# Shaping a minibinder for 1,4-dihydroxy-2-naphthoyl-CoA hydrolase

The target is a bacterial 1,4-dihydroxy-2-naphthoyl-CoA hydrolase.

Target sequence: MGENKSFEIRKKVPFYDLDPMQIVWHGNYLNYFEDARRAMLDHMGVDLYQYYERTGIVFPIIRTATKHIYPLRYGDEFICKATLVDSRFKIVVDFEIRLAADDKVCARGRTEQVAVQAPQMEILLRVPEEIRAALGI

Starting binder sequence: GYILSDGEKEELKNILRELAKKYPLSELLSIPGVEAFVRYAQNKYGASDDEFDNQIWEVQADVLQ

The two are predicted to dock like this:
């Protein structure tokens, strides 16, 4: 069986994440995904900001997808699970958000990042070996 | 998912080699340039899942880098 490359974070919805309908504004799900992805990468020993400072290689997001299933509301506690899907050509991460109280699925998502060499802004079509080795897939 | 044969991969590589004679590498390796070749291959083979797209990224990496 292959190794599971997942990491969970737990968050509580603050009042400032709400839209006028008093549910989490859809754009904030991307922030939750980013927090979970950063936590996953940190756990694996990867800090992409420090990598950029050392190498000039940035990892811009080129695609996001979000499916909204059940709304998050003020004060809800939720678990955001980031799962590393691939890191050979792109860093691809799947996300799932569930209410902590009853495990109800609230959202699913995916982000895709590519390695780009600054300043020319040319894609490195294989994720650099150092990053691939640390991520292990 | 659609798996490219060795012959199909070589055909795509030859197309890229011809493009590299006509266009600067900076255009071929730009985000829109890389994505354009993926779309070309998707249309040519009628496929677009992650496994197929990764094969096209690999073909581009083998030729351009």
């Amino acid at each position: 069986m292959g190794e599971n490359k997942s990491f969970e974070i737990r968050k509580k919805v603050p009042f400032y994440d709400l839209d006028p309908m008093q549910i989490v504004w859809h754009g904030n799900y991307l922030n939750y995904f980013e927090d979970a992805r950063r936590a996953m990468l940190d756990h694996m020993g990867v800090d992409l900001y420090q990598y950029y400072e050392r190498t000039g290689i940035v990892f811009p997001i080129i695609r996001t997808a979000t499916k909204h299933i059940y709304p998050l509301r003020y004060g809800d506690e939720f678990i955001c699970k980031a799962t590393l899907v691939d890191s050979r050509f792109k860093i691809v991460v799947d996300f799932e958000i569930r209410l902590a109280a009853d495990d109800k699925v609230c959202a699913r998502g995916r982000t895709e990042q590519v390695a780009v060499q600054a300043p020319q802004m040319e894609i490195l079509l294989r994720v650099p070996e150092e990053i691939r080795a640390a991520l292990g897939i | 998912g659609y798996i490219l044969s060795d012959g199909e991969k070589e055909e795509l590589k030859n197309i890229l080699r011809e493009l590299a004679k006509k266009y600067p590498l900076s255009e071929l390796l730009s985000i829109p340039g890389v994505e354009a070749f993926v779309r070309y291959a998707q249309n040519k083979y009628g496929a677009s899942d992650d496994e197929f797209d990764n094969q096209i990224w690999e073909v581009q990496a083998d030729v351009l880098q």

Every binding outcome here is calculated from a predicted structure, so neither structures nor outcomes are measured.

## The surface around target Phe89 and Leu125

If V34L+W57F+Q65I were made, would you expect a stronger or weaker binder? Much weaker, by prediction. In the starting binder, Val34 and Trp57 rest against target Ile123 and Leu125, while Gln65 hydrogen-bonds to their backbone. The variant has no reliable placement, and no single substitution can be blamed.

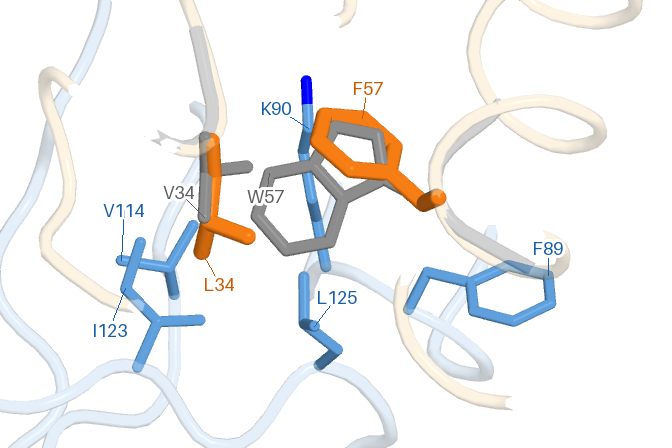
W57F and V34L overlaid on the earlier pose near target Phe89, Ile123 and Leu125, with old side chains gray, new ones orange and target residues blue. Each close-up shows one of several predicted models, with close polar atoms joined by dashes; a bond that most other predictions lack is treated as absent in the text.

What is the predicted binding outcome of W57Y? A reduction. Binder Trp57, in helix 4, spans target Phe89, Lys90, Val114, Ile123 and Leu125. Tyrosine's smaller ring may cover this largely nonpolar patch less fully, though its position is uncertain.

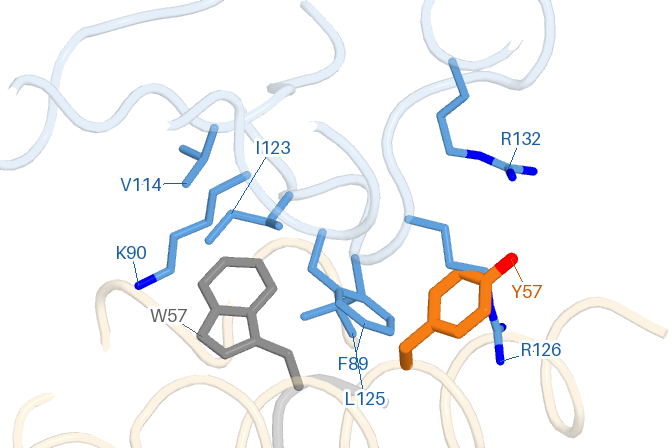
W57Y overlaid on the earlier pose, near target Phe89, Lys90, Val114 and Leu125.

How does V34L+E58Y affect affinity? Predicted affinity falls sharply. Binder Val34, in helix 3, meets target Ile123 and Leu125, and binder Glu58 lies against target Phe89. Either larger replacement might crowd the interface, but there is no trustworthy pose to check.

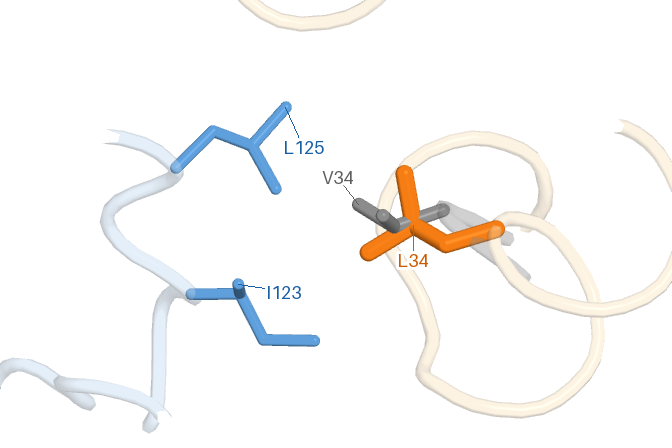
V34L beside target Ile123 and Leu125.

## Binder helix 3

Would the P32E variant be a stronger or a weaker candidate? Much stronger, the prediction suggests, and it becomes the baseline. Neither proline nor glutamate here keeps a steady target contact, although binder Leu64 now reaches target Leu125. The benefit may be indirect, perhaps through how helix 3 settles.

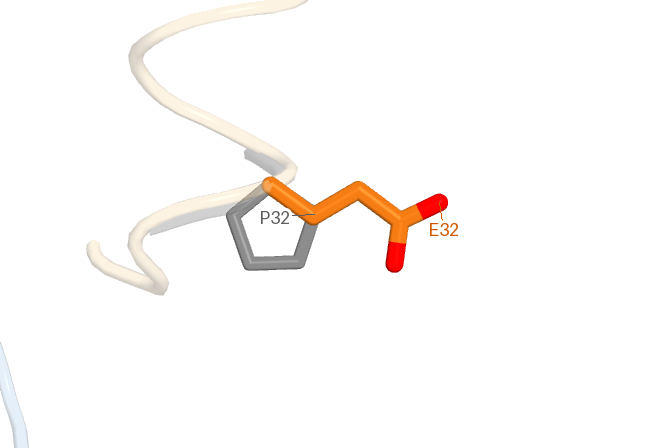
P32E, with no target residue close enough to show.

## Binder helix 4

Could W57D+A61Y cost the binder some of its grip? Yes, the modelled grip loosens greatly. Binder Trp57 gives up its broad ring for a small charged group, while Ala61, tucked against target Leu125 and Arg126, becomes bulky. Either could explain why no dependable pose emerges.

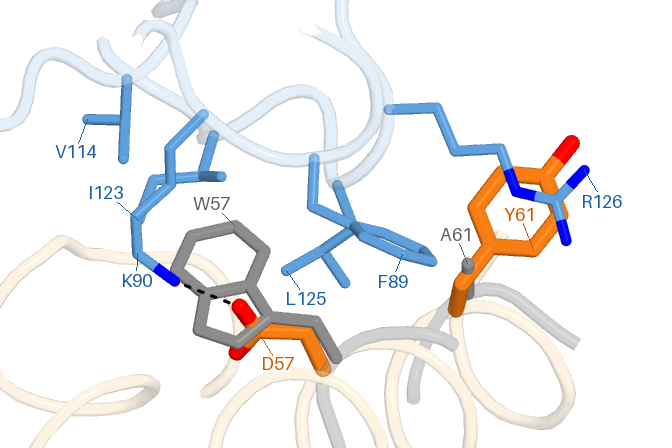
W57D+A61Y near target Phe89, Leu125 and Arg126.

If N54L+A61V were made, would you call the result stronger or weaker? Far weaker, as computed. In the baseline, binder Asn54 touches target Phe89, and binder Ala61 meets target Leu125 and Arg126. Branched valine may fit poorly at 61, but the pose is uncertain and neither substitution is tested alone.

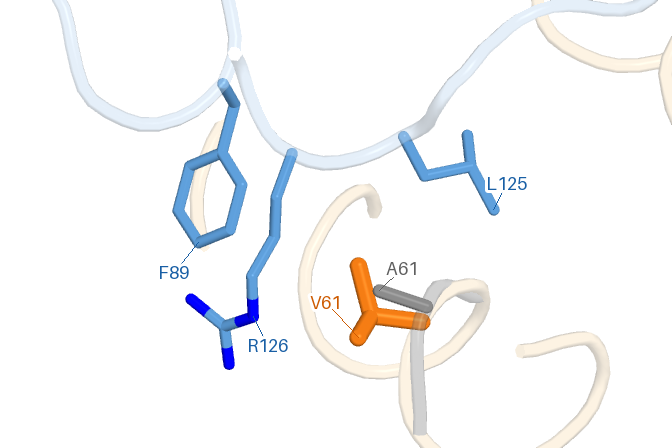
A61V near target Phe89, Leu125 and Arg126.

What happens to predicted binding with E58I? A large reduction. Isoleucine keeps glutamate's contact with target Phe89, but binder Gln60 and Leu64 lose target Leu125, and binder Ala61 loses target Arg126. This suggests that the end of helix 4 sits less snugly.

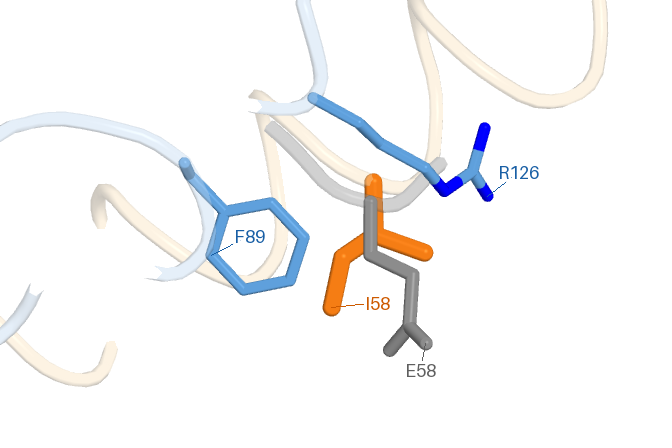
E58I beside target Phe89 and Arg126.

What effect does W57N have on affinity? Computed affinity drops steeply. Binder Asn57 retains target Phe89 but no longer reaches Lys90, Val114, Ile123 or Leu125, and binder Leu64 also leaves Leu125. A short polar side chain seems unable to span the patch.

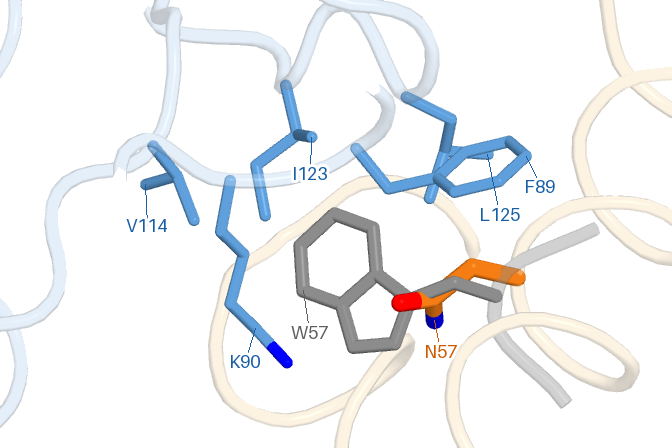
W57N with target Phe89, Lys90, Val114, Ile123 and Leu125.

Would W57R make a stronger or a weaker candidate? Much weaker, according to the prediction, with no convincing pose. Arginine has length, but probably cannot replace an aromatic face, and its charge may be unwelcome beside target Lys90.

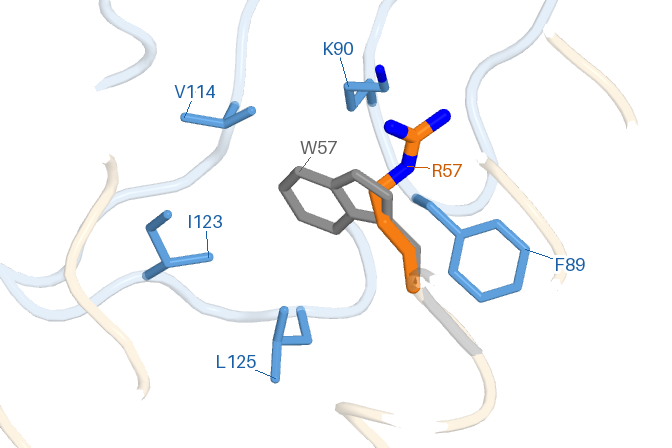
W57R overlaid on the earlier pose, near target Phe89, Lys90 and Val114.

## The binder loop before helix 3

Could S30R loosen the binder's hold? No, the predicted grip stays about the same, and the baseline keeps serine. Both side chains only graze target Ile123, so this position seems to contribute little. Binder Asp50 is no longer near the like charge of target Glu112, without evident benefit.

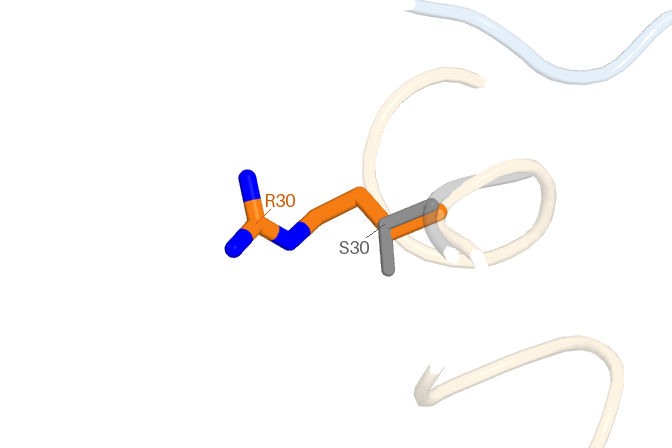
S30R, with no target residue near enough to draw.

## The target's charged side chains

If E58M+D62K were made, would you expect stronger or weaker binding? Far weaker in the model, which finds no reliable placement. Binder Glu58 normally touches target Phe89, and binder Asp62 forms a salt bridge with target Arg126. Lysine could turn that attraction into repulsion, though methionine may share the blame.

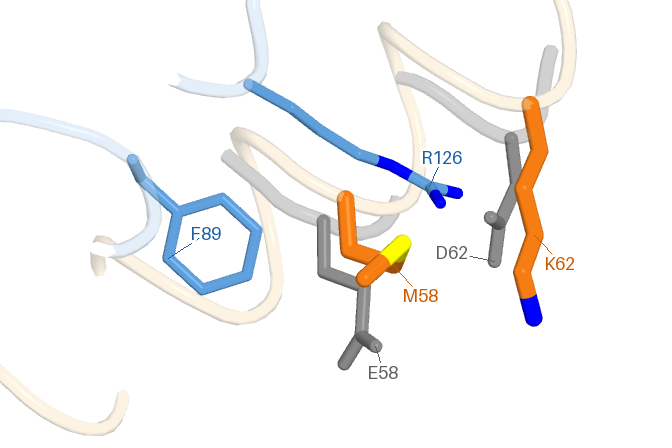
E58M+D62K beside target Phe89 and Arg126.

What is the binding outcome of D53E+W57Y? A predicted improvement, and both join P32E in the baseline. Binder Asp53 has no steady partner, whereas the longer Glu53 forms salt bridges with target Arg63 and Lys90, despite nearby Glu112. Binder Tyr57 keeps all of tryptophan's partners except target Ile123.

Elsewhere, binder Ile31 gains target Val114 and Val116, binder Glu35 gains target Ile62, and binder Leu64 loses target Leu125. Since W57Y alone hurts the starting design, the new salt bridges plausibly drive the gain, although P32E may also change how tyrosine fits.

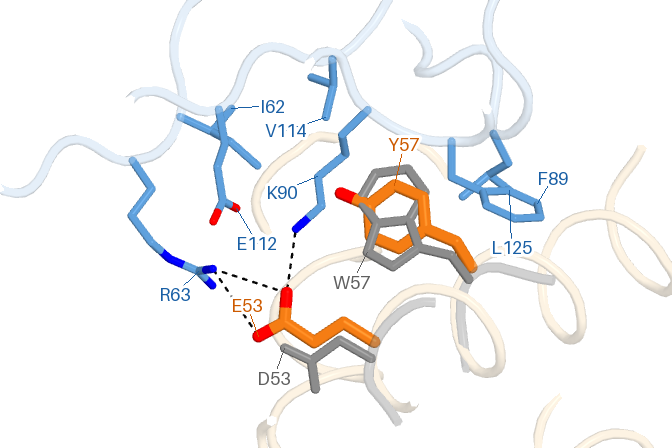
D53E+W57Y among target Arg63, Phe89, Lys90 and Glu112.

How does affinity respond to D50E+D62P? Predicted affinity decreases greatly, and the pose is unresolved. Binder Asp50 and Asp62 pair with target Arg110 and Arg126, respectively. Proline removes a charge and may distort helix 4, while glutamate's extra length could disturb the other pair.

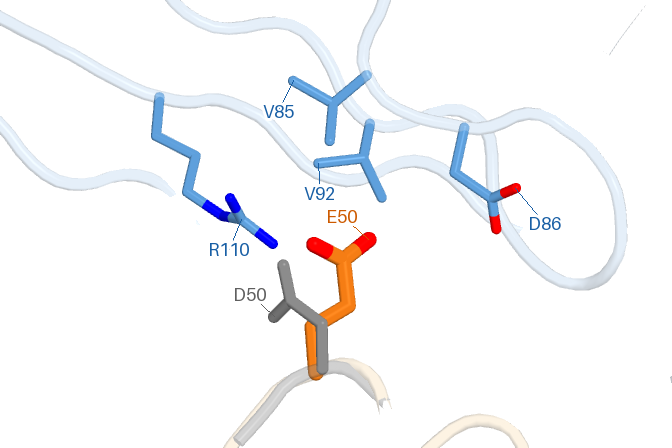
D50E overlaid on the earlier pose, near target Asp86 and Arg110.

## The target loop around Ile123 and Leu125

Would Q65K be a stronger or a weaker candidate? Much weaker, as modelled. Binder Gln65 hydrogen-bonds to the backbone of target Ile123 and Leu125 and leans on Leu125, while lysine makes no lasting contact. Glutamine's amide, which can both donate and accept hydrogen bonds, probably suits this backbone better.

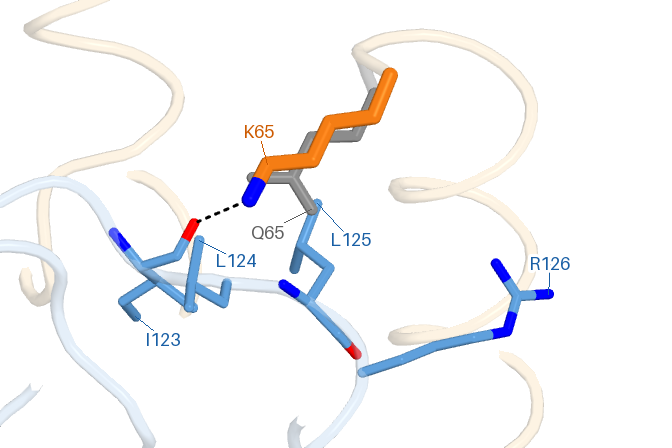
Q65K beside target Ile123, Leu124, Leu125 and Arg126.

Could S26Y+L29K cost the binder some grip? Yes, the predicted grip loosens. In helix 2, binder residue 26 only brushes target Glu122 either way. Binder Lys29 keeps leucine's backbone hydrogen bond to target Ile123 and adds a salt bridge to Glu122, but loses Leu125.

Binder Leu64 regains target Leu125, yet binder Gln65 loses its bond to target Ile123, and binder Glu35 its salt bridge to target Arg63. The losses apparently outweigh the gains.

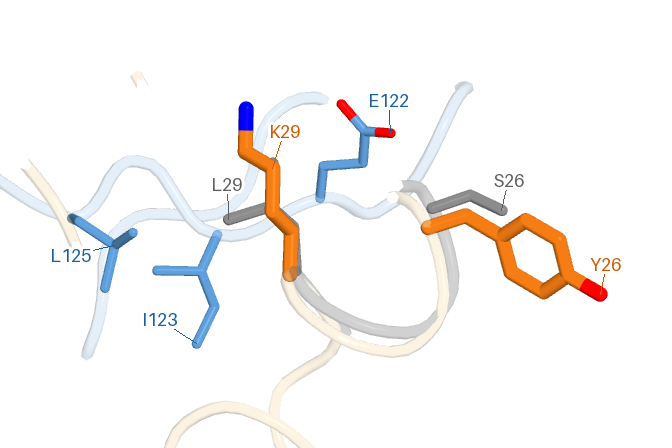
S26Y+L29K near target Glu122, Ile123 and Leu125.

If V34P+D50V+Q60K were made, would you call the binder stronger or weaker? Far weaker by prediction, with no credible pose. Binder Val34 and Gln60 both contact target Leu125 in the baseline. Proline may disrupt helix 3, lysine adds charge near that leucine, and valine cannot keep binder Asp50's salt bridge to target Arg110. Any of these could contribute.

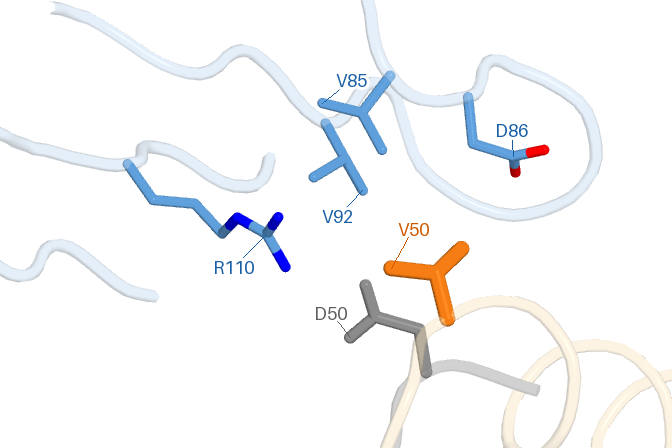
D50V near target Val85, Asp86, Val92 and Arg110.

What does S48V+V59I+Q60M do to binding? It brings a predicted improvement, and all three are kept. Binder positions 48 and 59 have no steady target contact before or after, and Met60 only skims target Leu125, where Gln60 sits against it. Binder Ile31 loses target Val114, and binder Glu35 loses target Ile62 and Arg63. These contacts do not explain the gain.

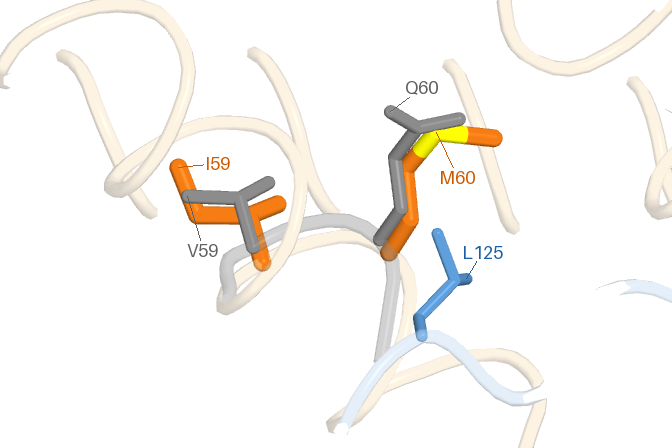
V59I and Q60M, shown with target Leu125.

## The whole interface

The best design carries P32E+S48V+D53E+W57Y+V59I+Q60M. Its interface is confidently modelled, and it is predicted to bind far better than the start.

Final binder sequence: GYILSDGEKEELKNILRELAKKYPLSELLSIEGVEAFVRYAQNKYGAVDDEFENQIYEIMADVLQ

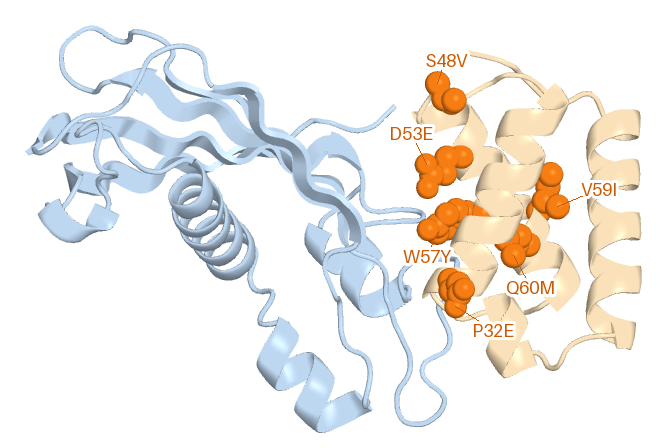
The final complex, with the target pale blue, the binder pale orange and side chains that differ from the start as orange spheres.

The predictions favor nonpolar cover for target Ile123 and Leu125, supplied by binder Leu29, Ile31 and Val34. They also favor a large aromatic at binder position 57, against target Phe89, Lys90 and Val114: tryptophan, or tyrosine alongside Glu32 and Glu53. Binder Asn54 and Glu58 also lie against target Phe89, and binder Gln65 holds the target loop's backbone.

Around this core, the favored design sets acids against basic target residues: binder Asp50 with Arg110, Glu53 with Arg63 and Lys90, and Glu58 and Asp62 with Arg126. Glutamate is strongly preferred to proline at binder position 32, even without a steady contact.

The predictions argue against small polar or charged residues at binder position 57, isoleucine at 58 and lysine at 65. Less certainly, because these appear only in combinations, they disfavor extra bulk at 34 or 61, proline at 34 or 62, lysine at 29, and replacing Asp50 or Asp62.